A binder for this site has to please two kinds of chemistry at once. Positive side chains call for negative partners, while greasy and aromatic patches close by call for shape and bulk. Exposed backbone between them can still hydrogen-bond. How should one small helical protein divide its side chains among these demands?

The target is a Roadblock/LAMTOR2 domain-containing protein from *Calditerrivibrio nitroreducens*, and the sequence shown may be only one domain of it. All structures here are computer models, and every effect on binding is an estimate that no experiment has yet tested.

Target: MFNKTLENILNSVKGIRMVAIFDKDGFVVYNVGDENIADEISAEFSSLLKYLKKISVNLDINSINSFIFEGENRKMLFKKITDEYYVVVSMDVEAIIGKLRYVLDLMNEQIIKELL
Starting binder, 89 residues: MDKKALEKAMEKIKEKLKKEKPFGDDISKLSDYELEDLVGYLVYQVEKHLNKELTYEQQHAIKDVVFEVATQNDYDLLAKEIVKAVLKA

Predicted structure:
């Protein structure tokens, strides 16, 4: 059950390579797709979140809902699901990020439900 | 690619966009970020109506049309150009 929603996301948008749920401490809770990508992110994610939180408070952004890295080799979307969990998606540069955002919006309540 | 099926899908999607206006009254005013959302919506809806996955070339054909044609604020033109571009892709 838990991984079926993530698998649906993985298969709904062409070019997605990894979908994972991370906790606020940077640990992978669930992963579908390329687990090497999830491992790479987990090495850095806790530190990244700490720096982003500090900056966002200083710039009066407060809670960060999402952010995107658009690089030469891949795109990554990070989205806060709850105070404890983030969904992270890694994808090919050719992938249509607006489609991913649309799919994540459609599945948001399902993802939260499965984490509880 | 079945031209008639694509035309029927785009007519349904176009009418839904005109009625529900999920991207507001004037799509010529959308930012690039919002245009990416419109692209995503269109790709999703086309695939749903056709019950098949589009290729990267077809998806990017939709993206190119949206970024070029949205300045016209004309869903009839948008739908027509999407059909034409997807069939060529």
């Amino acid at each position: 059950m838990f991984n079926k929603t993530l698998e649906n996301i993985l298969n709904s948008v062409k070019g997605i390579r990894m979908v994972a749920i991370f906790d606020k401490d940077g640990f992978v809770v669930y992963n579908v797709g390329d687990e090497n990508i999830a491992d790479e992110i987990s090495a850095e994610f806790s530190s990244l979140l700490k720096y982003l939180k500090k900056i966002s408070v200083n710039l009066d952004i407060n809670s960060i809902n999402s952010f995107i890295f658009e690089g030469e080799n891949r795109k990554m979307l990070f989205k806060k699901i709850t105070d404890e969990y983030y969904v992270v998606v890694s994808m090919d540069v050719e992938a249509i990020i607006g489609k991913l955002r649309y799919v994540l919006d459609l599945m948001n309540e399902q993802i939260i439900k499965e984490l509880l | 690619m079945d031209k008639k099926a694509l035309e029927k899908a785009m007519e349904k999607i176009k009418e839904k966009l005109k009625k529900e206006k999920p991207f507001g009254d004037d799509i010529s005013k959308l930012s690039d970020y919002e245009l990416e959302d419109l692209v995503g919506y269109l790709v999703y809806q086309v695939e749903k109506h056709l019950n098949k996955e589009l290729t990267y070339e077809q998806q990017h054909a939709i993206k190119d049309v949206v970024f070029e044609v949205a300045t016209q604020n004309d869903y009839d033109l948008l739908a027509k150009e999407i059909v034409k571009a997807v069939l060529k892709a």

On the target, the site joins a loop at K14 and G15, a second loop at E94, A95 and I96, and a helix running from I97 through K99, R101, Y102 and V103 to L106. The binder meets it mainly with helix 2 (Y33 to E47) and helix 3 (Y56 to H60), with E53 and T55 in the loop between. The starting design is the first baseline; a variant replaces it only if it is predicted to do better.

Trial 1. What if E47M on helix 2 is combined with E53Q and T55F in the loop?

Prediction: the triple variant is much less likely to bind, by the model, and the baseline stays. In the baseline, E47 forms a salt bridge with the target's K99, E53 does the same with K14, and T55 only grazes K14. The variant has no reliable modelled placement, so its new contacts can't be read. Losing two negative charges that face lysines may well matter, but the mutations are not separated.

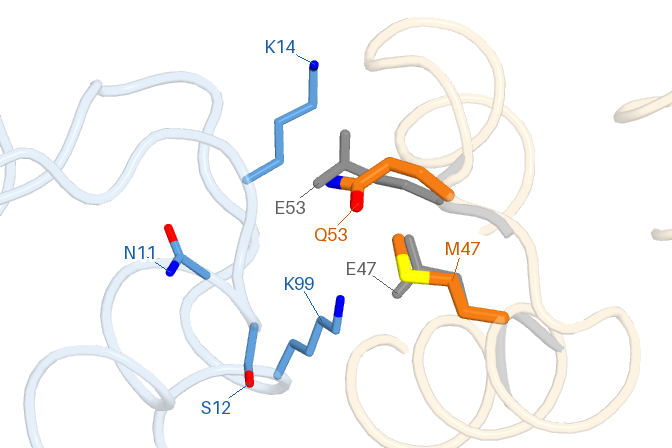
E47M and E53Q laid onto the earlier design's pose, near the target's N11, S12, K14 and K99, with old side chains gray, new ones orange and target residues blue. In every panel, a dashed line is a polar contact in that particular model; the discussion ignores those that don't recur across predictions.

Trial 2. At the start of helix 3, what does Y56K do?

Prediction: it is expected to be a far weaker binder, so the baseline is unchanged. Y56 packs against the target's K14 and E94 and hydrogen-bonds to D92. K56 keeps only the packing on E94, and nearby Q59 loses its contact with I96. A likely reason is that lysine brings no aromatic ring and adds positive charge near K14.

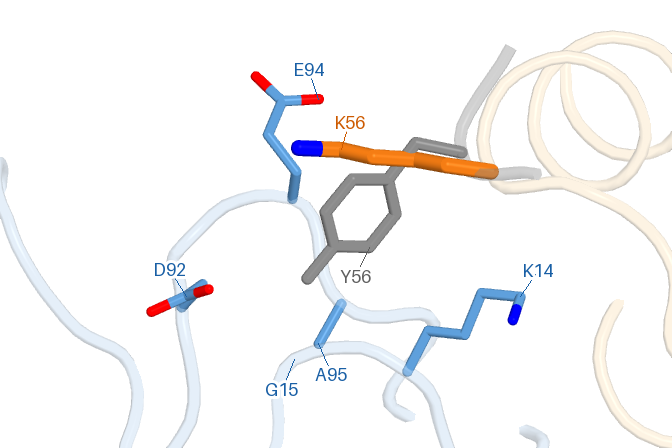
Y56K beside the target's K14, G15, D92, E94 and A95.

Trial 3. Y33 sits near the start of helix 2. What follows from Y33Q?

Prediction: predicted affinity holds about level, and the baseline is kept. Y33 packs on the target's R101 and hydrogen-bonds to it through its own backbone. Q33 still packs there, though the backbone bond is no longer seen. Perhaps the remaining packing is enough.

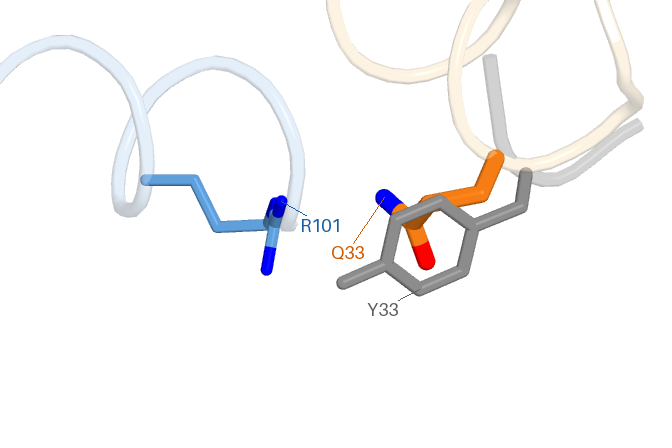
Y33Q and the target's R101.

Trial 4. What happens when D37N and Y44D on helix 2 are joined by L54A in the loop?

Prediction: the combination is computed to be strongly unfavorable, and the baseline stands. D37 has a salt bridge with the target's R101, Y44 packs across K99, Y102, V103 and L106, and L54 makes only slight contact with K14. The model gives no trustworthy pose for the variant. Removing a charge partner and a large aromatic side chain could plausibly hurt, but the shares can't be divided.

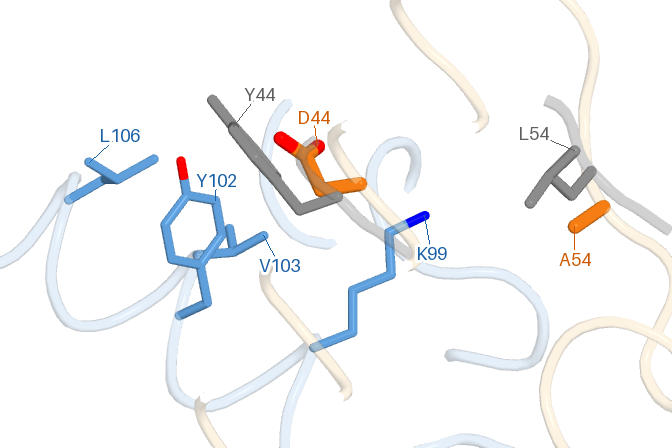
Y44D and L54A, with the target's K99, Y102, V103 and L106.

Trial 5. Is the polar side chain at helix 2 position 45 needed? The mutation is Q45I.

Prediction: the complex is predicted to be neither stabilized nor destabilized to any real degree, and the baseline remains. Q45 hydrogen-bonds to the target's Y102, whereas I45 has no lasting target contact. That single bond seems to count for little here.

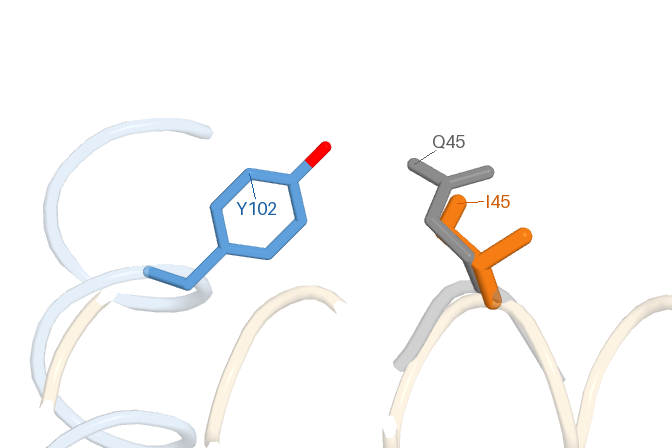
Q45I near the target's Y102.

Trial 6. Does a larger aromatic help at position 33, as Y33W?

Prediction: the variant is about as likely to bind as before, by the model, so it is not carried forward. W33 keeps the packing on the target's R101 and adds I68, but the backbone hydrogen bond to R101 disappears. The gain and the loss may roughly cancel.

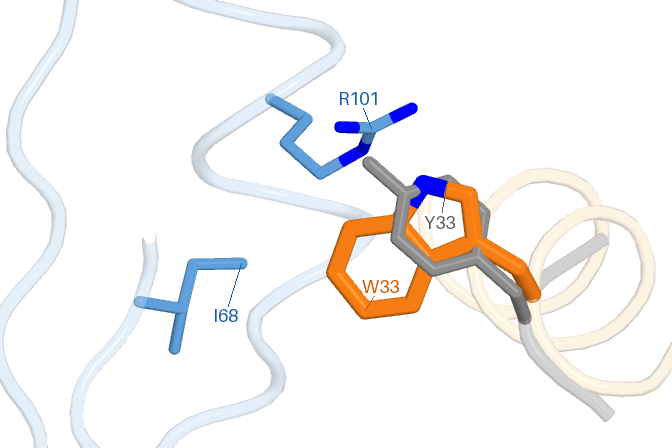
Y33W with the target's I68 and R101.

Trial 7. What does V43I on helix 2 do together with I27K, in a loop away from the target?

Prediction: the pair is expected to be a stronger binder, and it becomes the new baseline. V43 packs on the target's K99; I43 reaches both K99 and I96. Position 27 touches nothing on the target before or after. Elsewhere, the binder's E36 now packs on G98 and its side chain hydrogen-bonds to the backbone of I97 and G98, while Y44 loses K99 and Q59 loses I96. The extra greasy bulk of isoleucine probably suits I96, although I27K could also contribute.

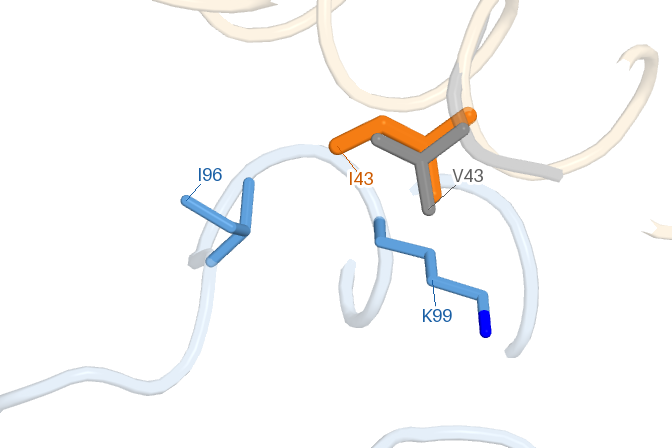
V43I against the target's I96 and K99.

Trial 8. In this new baseline, what if Y33E and E36T on helix 2 are paired with Q59V on helix 3?

Prediction: predicted affinity falls steeply, and the baseline stays. Y33 holds R101, E36 bonds to the backbone of the target's I97 and G98, and Q59 has only faint contact with K14 and I96. No dependable pose emerges for the variant. Threonine is shorter than glutamate and uncharged, so the E36 bonds may be lost, but three changes are tangled together.

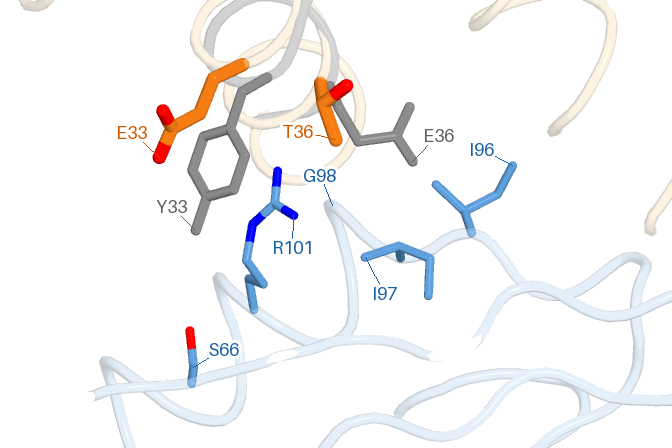
Y33E and E36T laid onto the earlier design's pose, with the target's S66, I96, I97, G98 and R101.

Trial 9. How does the complex respond to Y33M with E36K?

Prediction: the double variant is computed to be highly unfavorable, leaving the baseline in place. M33 still packs on the target's R101. K36, however, gives up the hydrogen bonds to the backbone of I97 and G98 and forms a salt bridge with the target's E70 instead; Q59 regains I96. The charge reversal at 36 is a plausible cause, though Y33M comes with it.

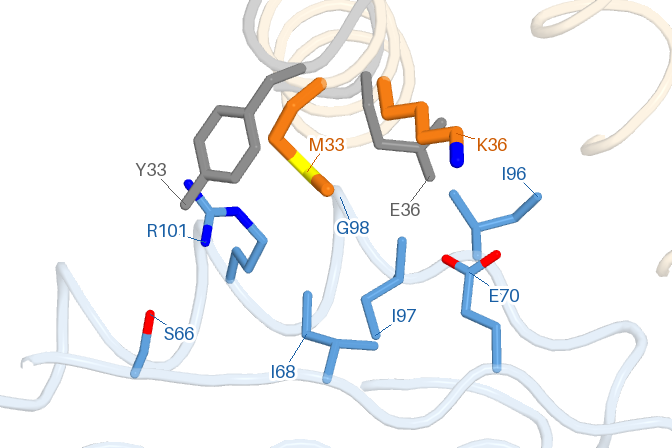
Y33M and E36K among the target's S66, I68, E70, I96, I97, G98 and R101.

Trial 10. Can the side chains at 36 and 59 be trimmed, as E36A and Q59S?

Prediction: this is predicted to destabilize the complex severely, and the baseline holds. E36 bonds to the backbone of the target's I97 and G98, while Q59 only brushes K14 and I96. The variant's pose is too uncertain to interpret. Alanine cannot make E36's side-chain hydrogen bonds, which may be the larger loss, but the pair is not separated.

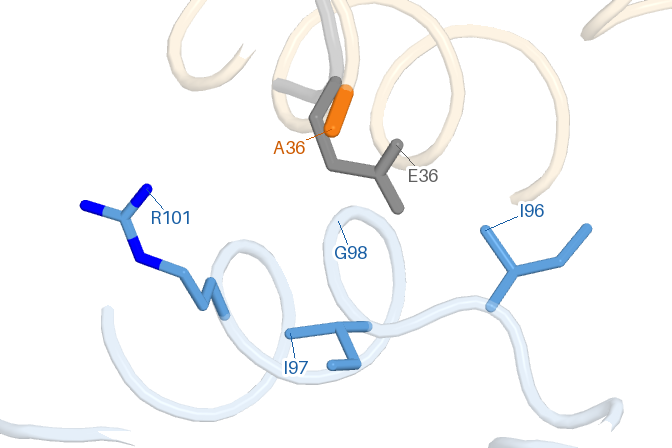
E36A near the target's I96, I97, G98 and R101.

Trial 11. What if position 56 keeps its ring but drops the hydroxyl, as Y56F?

Prediction: the variant is more likely to bind, by the model, and is the new baseline. Y56 packs on the target's K14 and E94 and hydrogen-bonds to D92 and to the backbone of G15. F56 gives up both bonds yet packs on K14, G15 and E94. It seems the aromatic ring matters more here than the polar group.

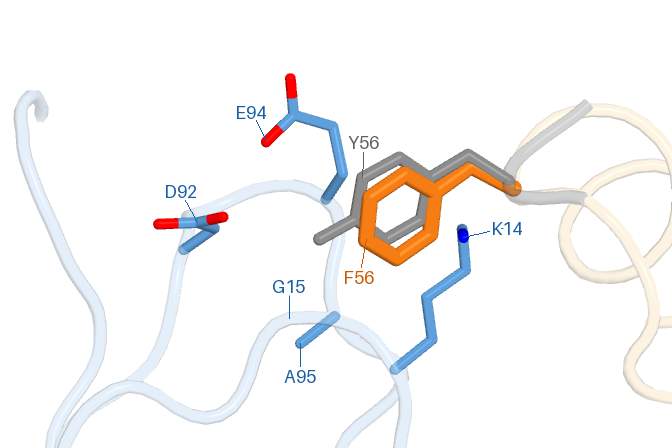
Y56F with the target's K14, G15, D92, E94 and A95.

Trial 12. Further along helix 3, would a greasy side chain serve at position 60, as H60L?

Prediction: it is expected to be a much weaker binder, so the baseline does not change. H60 packs on the target's I96 and hydrogen-bonds to the backbone of E94. L60 yields no pose worth reading. Leucine is greasy enough for I96 but cannot hydrogen-bond through its side chain, a likely reason for the drop.

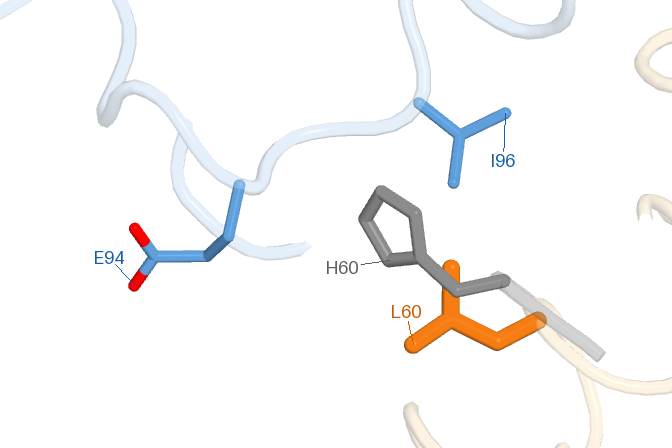
H60L beside the target's E94 and I96.

Trial 13. What comes of P22G in a loop, with V39A and Q45E on helix 2?

Prediction: the trio is computed to be favorable and becomes the baseline. P22 and G22 both lie off the target. V39 has a marginal contact with I96 that A39 lacks, and position 45 touches the target's Y102 only lightly either way. Y44 gains packing on V103. These small shifts don't clearly explain the improvement, and no single mutation can be credited.

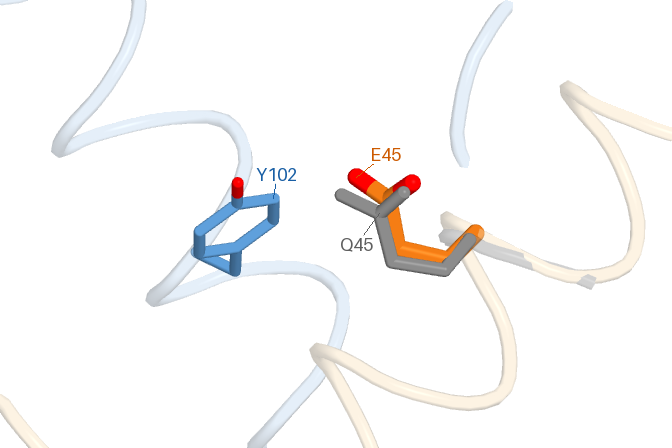
Q45E near the target's Y102.

Trial 14. What if E36Y on helix 2 is combined with T55D in the loop and H60R on helix 3?

Prediction: predicted affinity drops sharply, and the baseline is retained. E36 packs on the target's I97 and G98 and bonds to their backbone, H60 bonds to the backbone of E94 and packs on I96, and T55 barely meets K14. The variant can't be placed with confidence. Two hydrogen-bonding side chains are replaced at once, so either could be responsible.

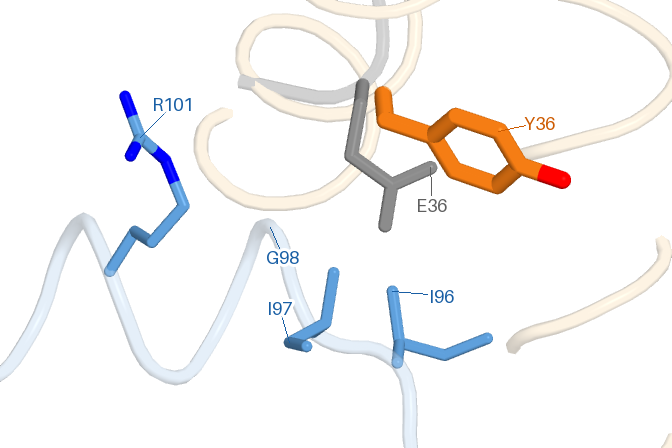
E36Y and the target's I96, I97, G98 and R101.

Trial 15. How do Y33F, E36Q and F56N fare together?

Prediction: the triple variant is much less likely to bind, by the model, and the baseline stays. F33 loses R101 and barely reaches I68. Q36 keeps a hydrogen bond to the backbone of G98 but not to that of I97. N56 retains only K14, and E53 loses its salt bridge and packing there. New hydrogen bonds from E45 to Y102 and from Q59 to K99 don't make up for this. Losing the ring at 56 may contribute, but the effects are mixed.

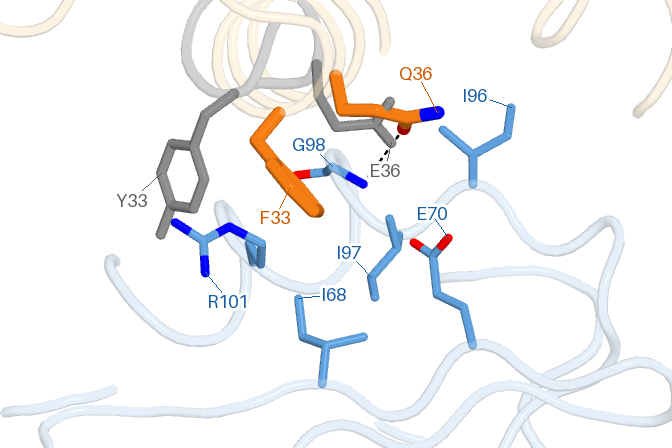
Y33F and E36Q with the target's I68, E70, I96, I97, G98 and R101.

Trial 16. What if E36L and D37S on helix 2 are joined by F56A on helix 3?

Prediction: a large destabilization of the complex is predicted, and the baseline remains. At stake are E36's bonds to the backbone of the target's I97 and G98, D37's salt bridge with R101, and F56's packing on K14, G15 and E94. The variant has no pose that can be trusted. Two negative charges and a ring go together, so the blame can't be assigned.

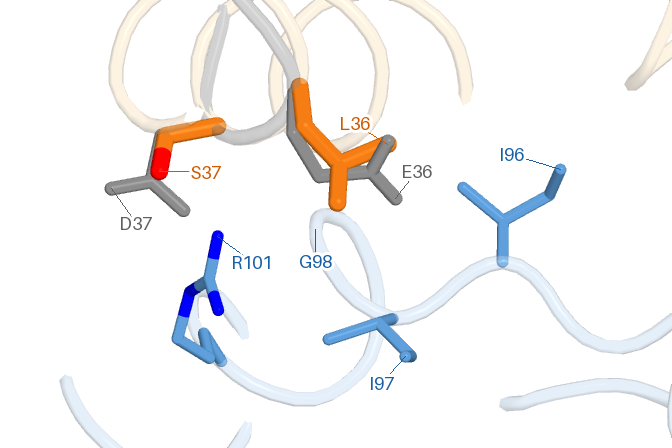
E36L and D37S laid onto the earlier design's pose, near the target's I96, I97, G98 and R101.

Trial 17. With phenylalanine now at position 56, what does F56K do?

Prediction: it is expected to be a far weaker binder, and the baseline is kept. K56 gains a salt bridge with the target's E94 and still packs on it, but contact with K14 and G15 is gone, and E53 no longer packs on K14. One new charge pair apparently does not replace the ring.

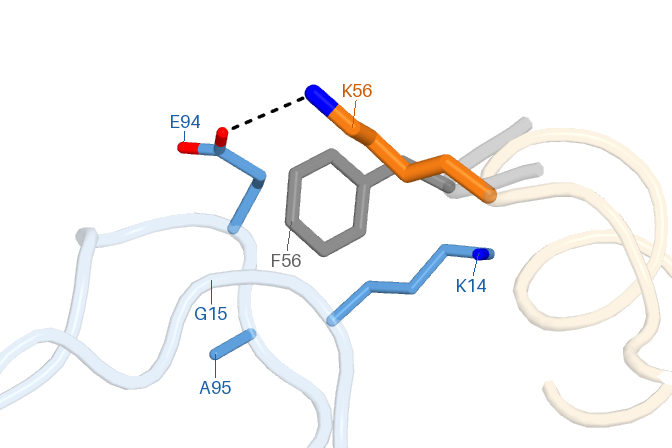
F56K with the target's K14, G15, E94 and A95.

The best design is therefore the baseline from trial 13, which carries I27K, V43I, Y56F, P22G, V39A and Q45E. It is predicted to bind far better than the starting design.

Final binder: MDKKALEKAMEKIKEKLKKEKGFGDDKSKLSDYELEDLAGYLIYEVEKHLNKELTFEQQHAIKDVVFEVATQNDYDLLAKEIVKAVLKA

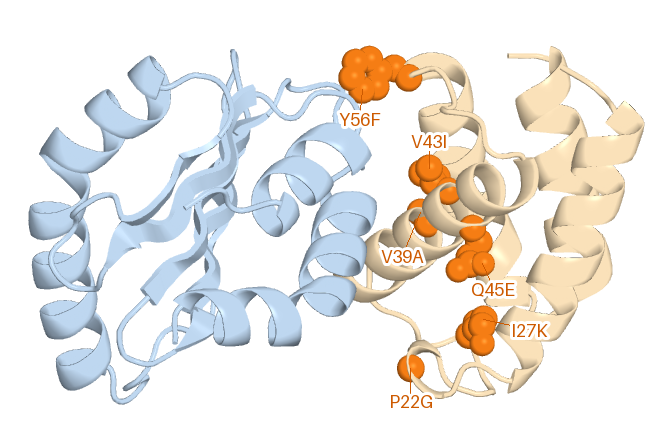
The whole final complex, with the target pale blue, the binder pale orange and the changed side chains as orange spheres.

What does this target want from a binder? The predictions most clearly favor an aromatic ring at 56, packed over K14, G15 and E94: phenylalanine does better than tyrosine, and lysine fails badly on its own in both settings. They also favor histidine at 60, which can both pack on I96 and hydrogen-bond to the backbone of E94; leucine alone is costly.

Glutamate at 36 looks valuable for its bonds to the backbone of I97 and G98. Every replacement there accompanies a large predicted loss, but always alongside other mutations. The same doubt covers the negative side chains at 37, 47 and 53, which pair with R101, K99 and K14, and the aromatic Y44 over Y102, V103 and L106. Keeping them is the cautious choice. Isoleucine at 43 is promising against I96 and K99, though it was tried only with I27K.

Other positions appear more forgiving. At 33, glutamine and tryptophan each leave the prediction about level, as does isoleucine at 45. What the predictions advise against is putting lysine at 56, giving up the hydrogen-bonding side chain at 60, or casually removing the negative charges that face the target's lysines and arginine.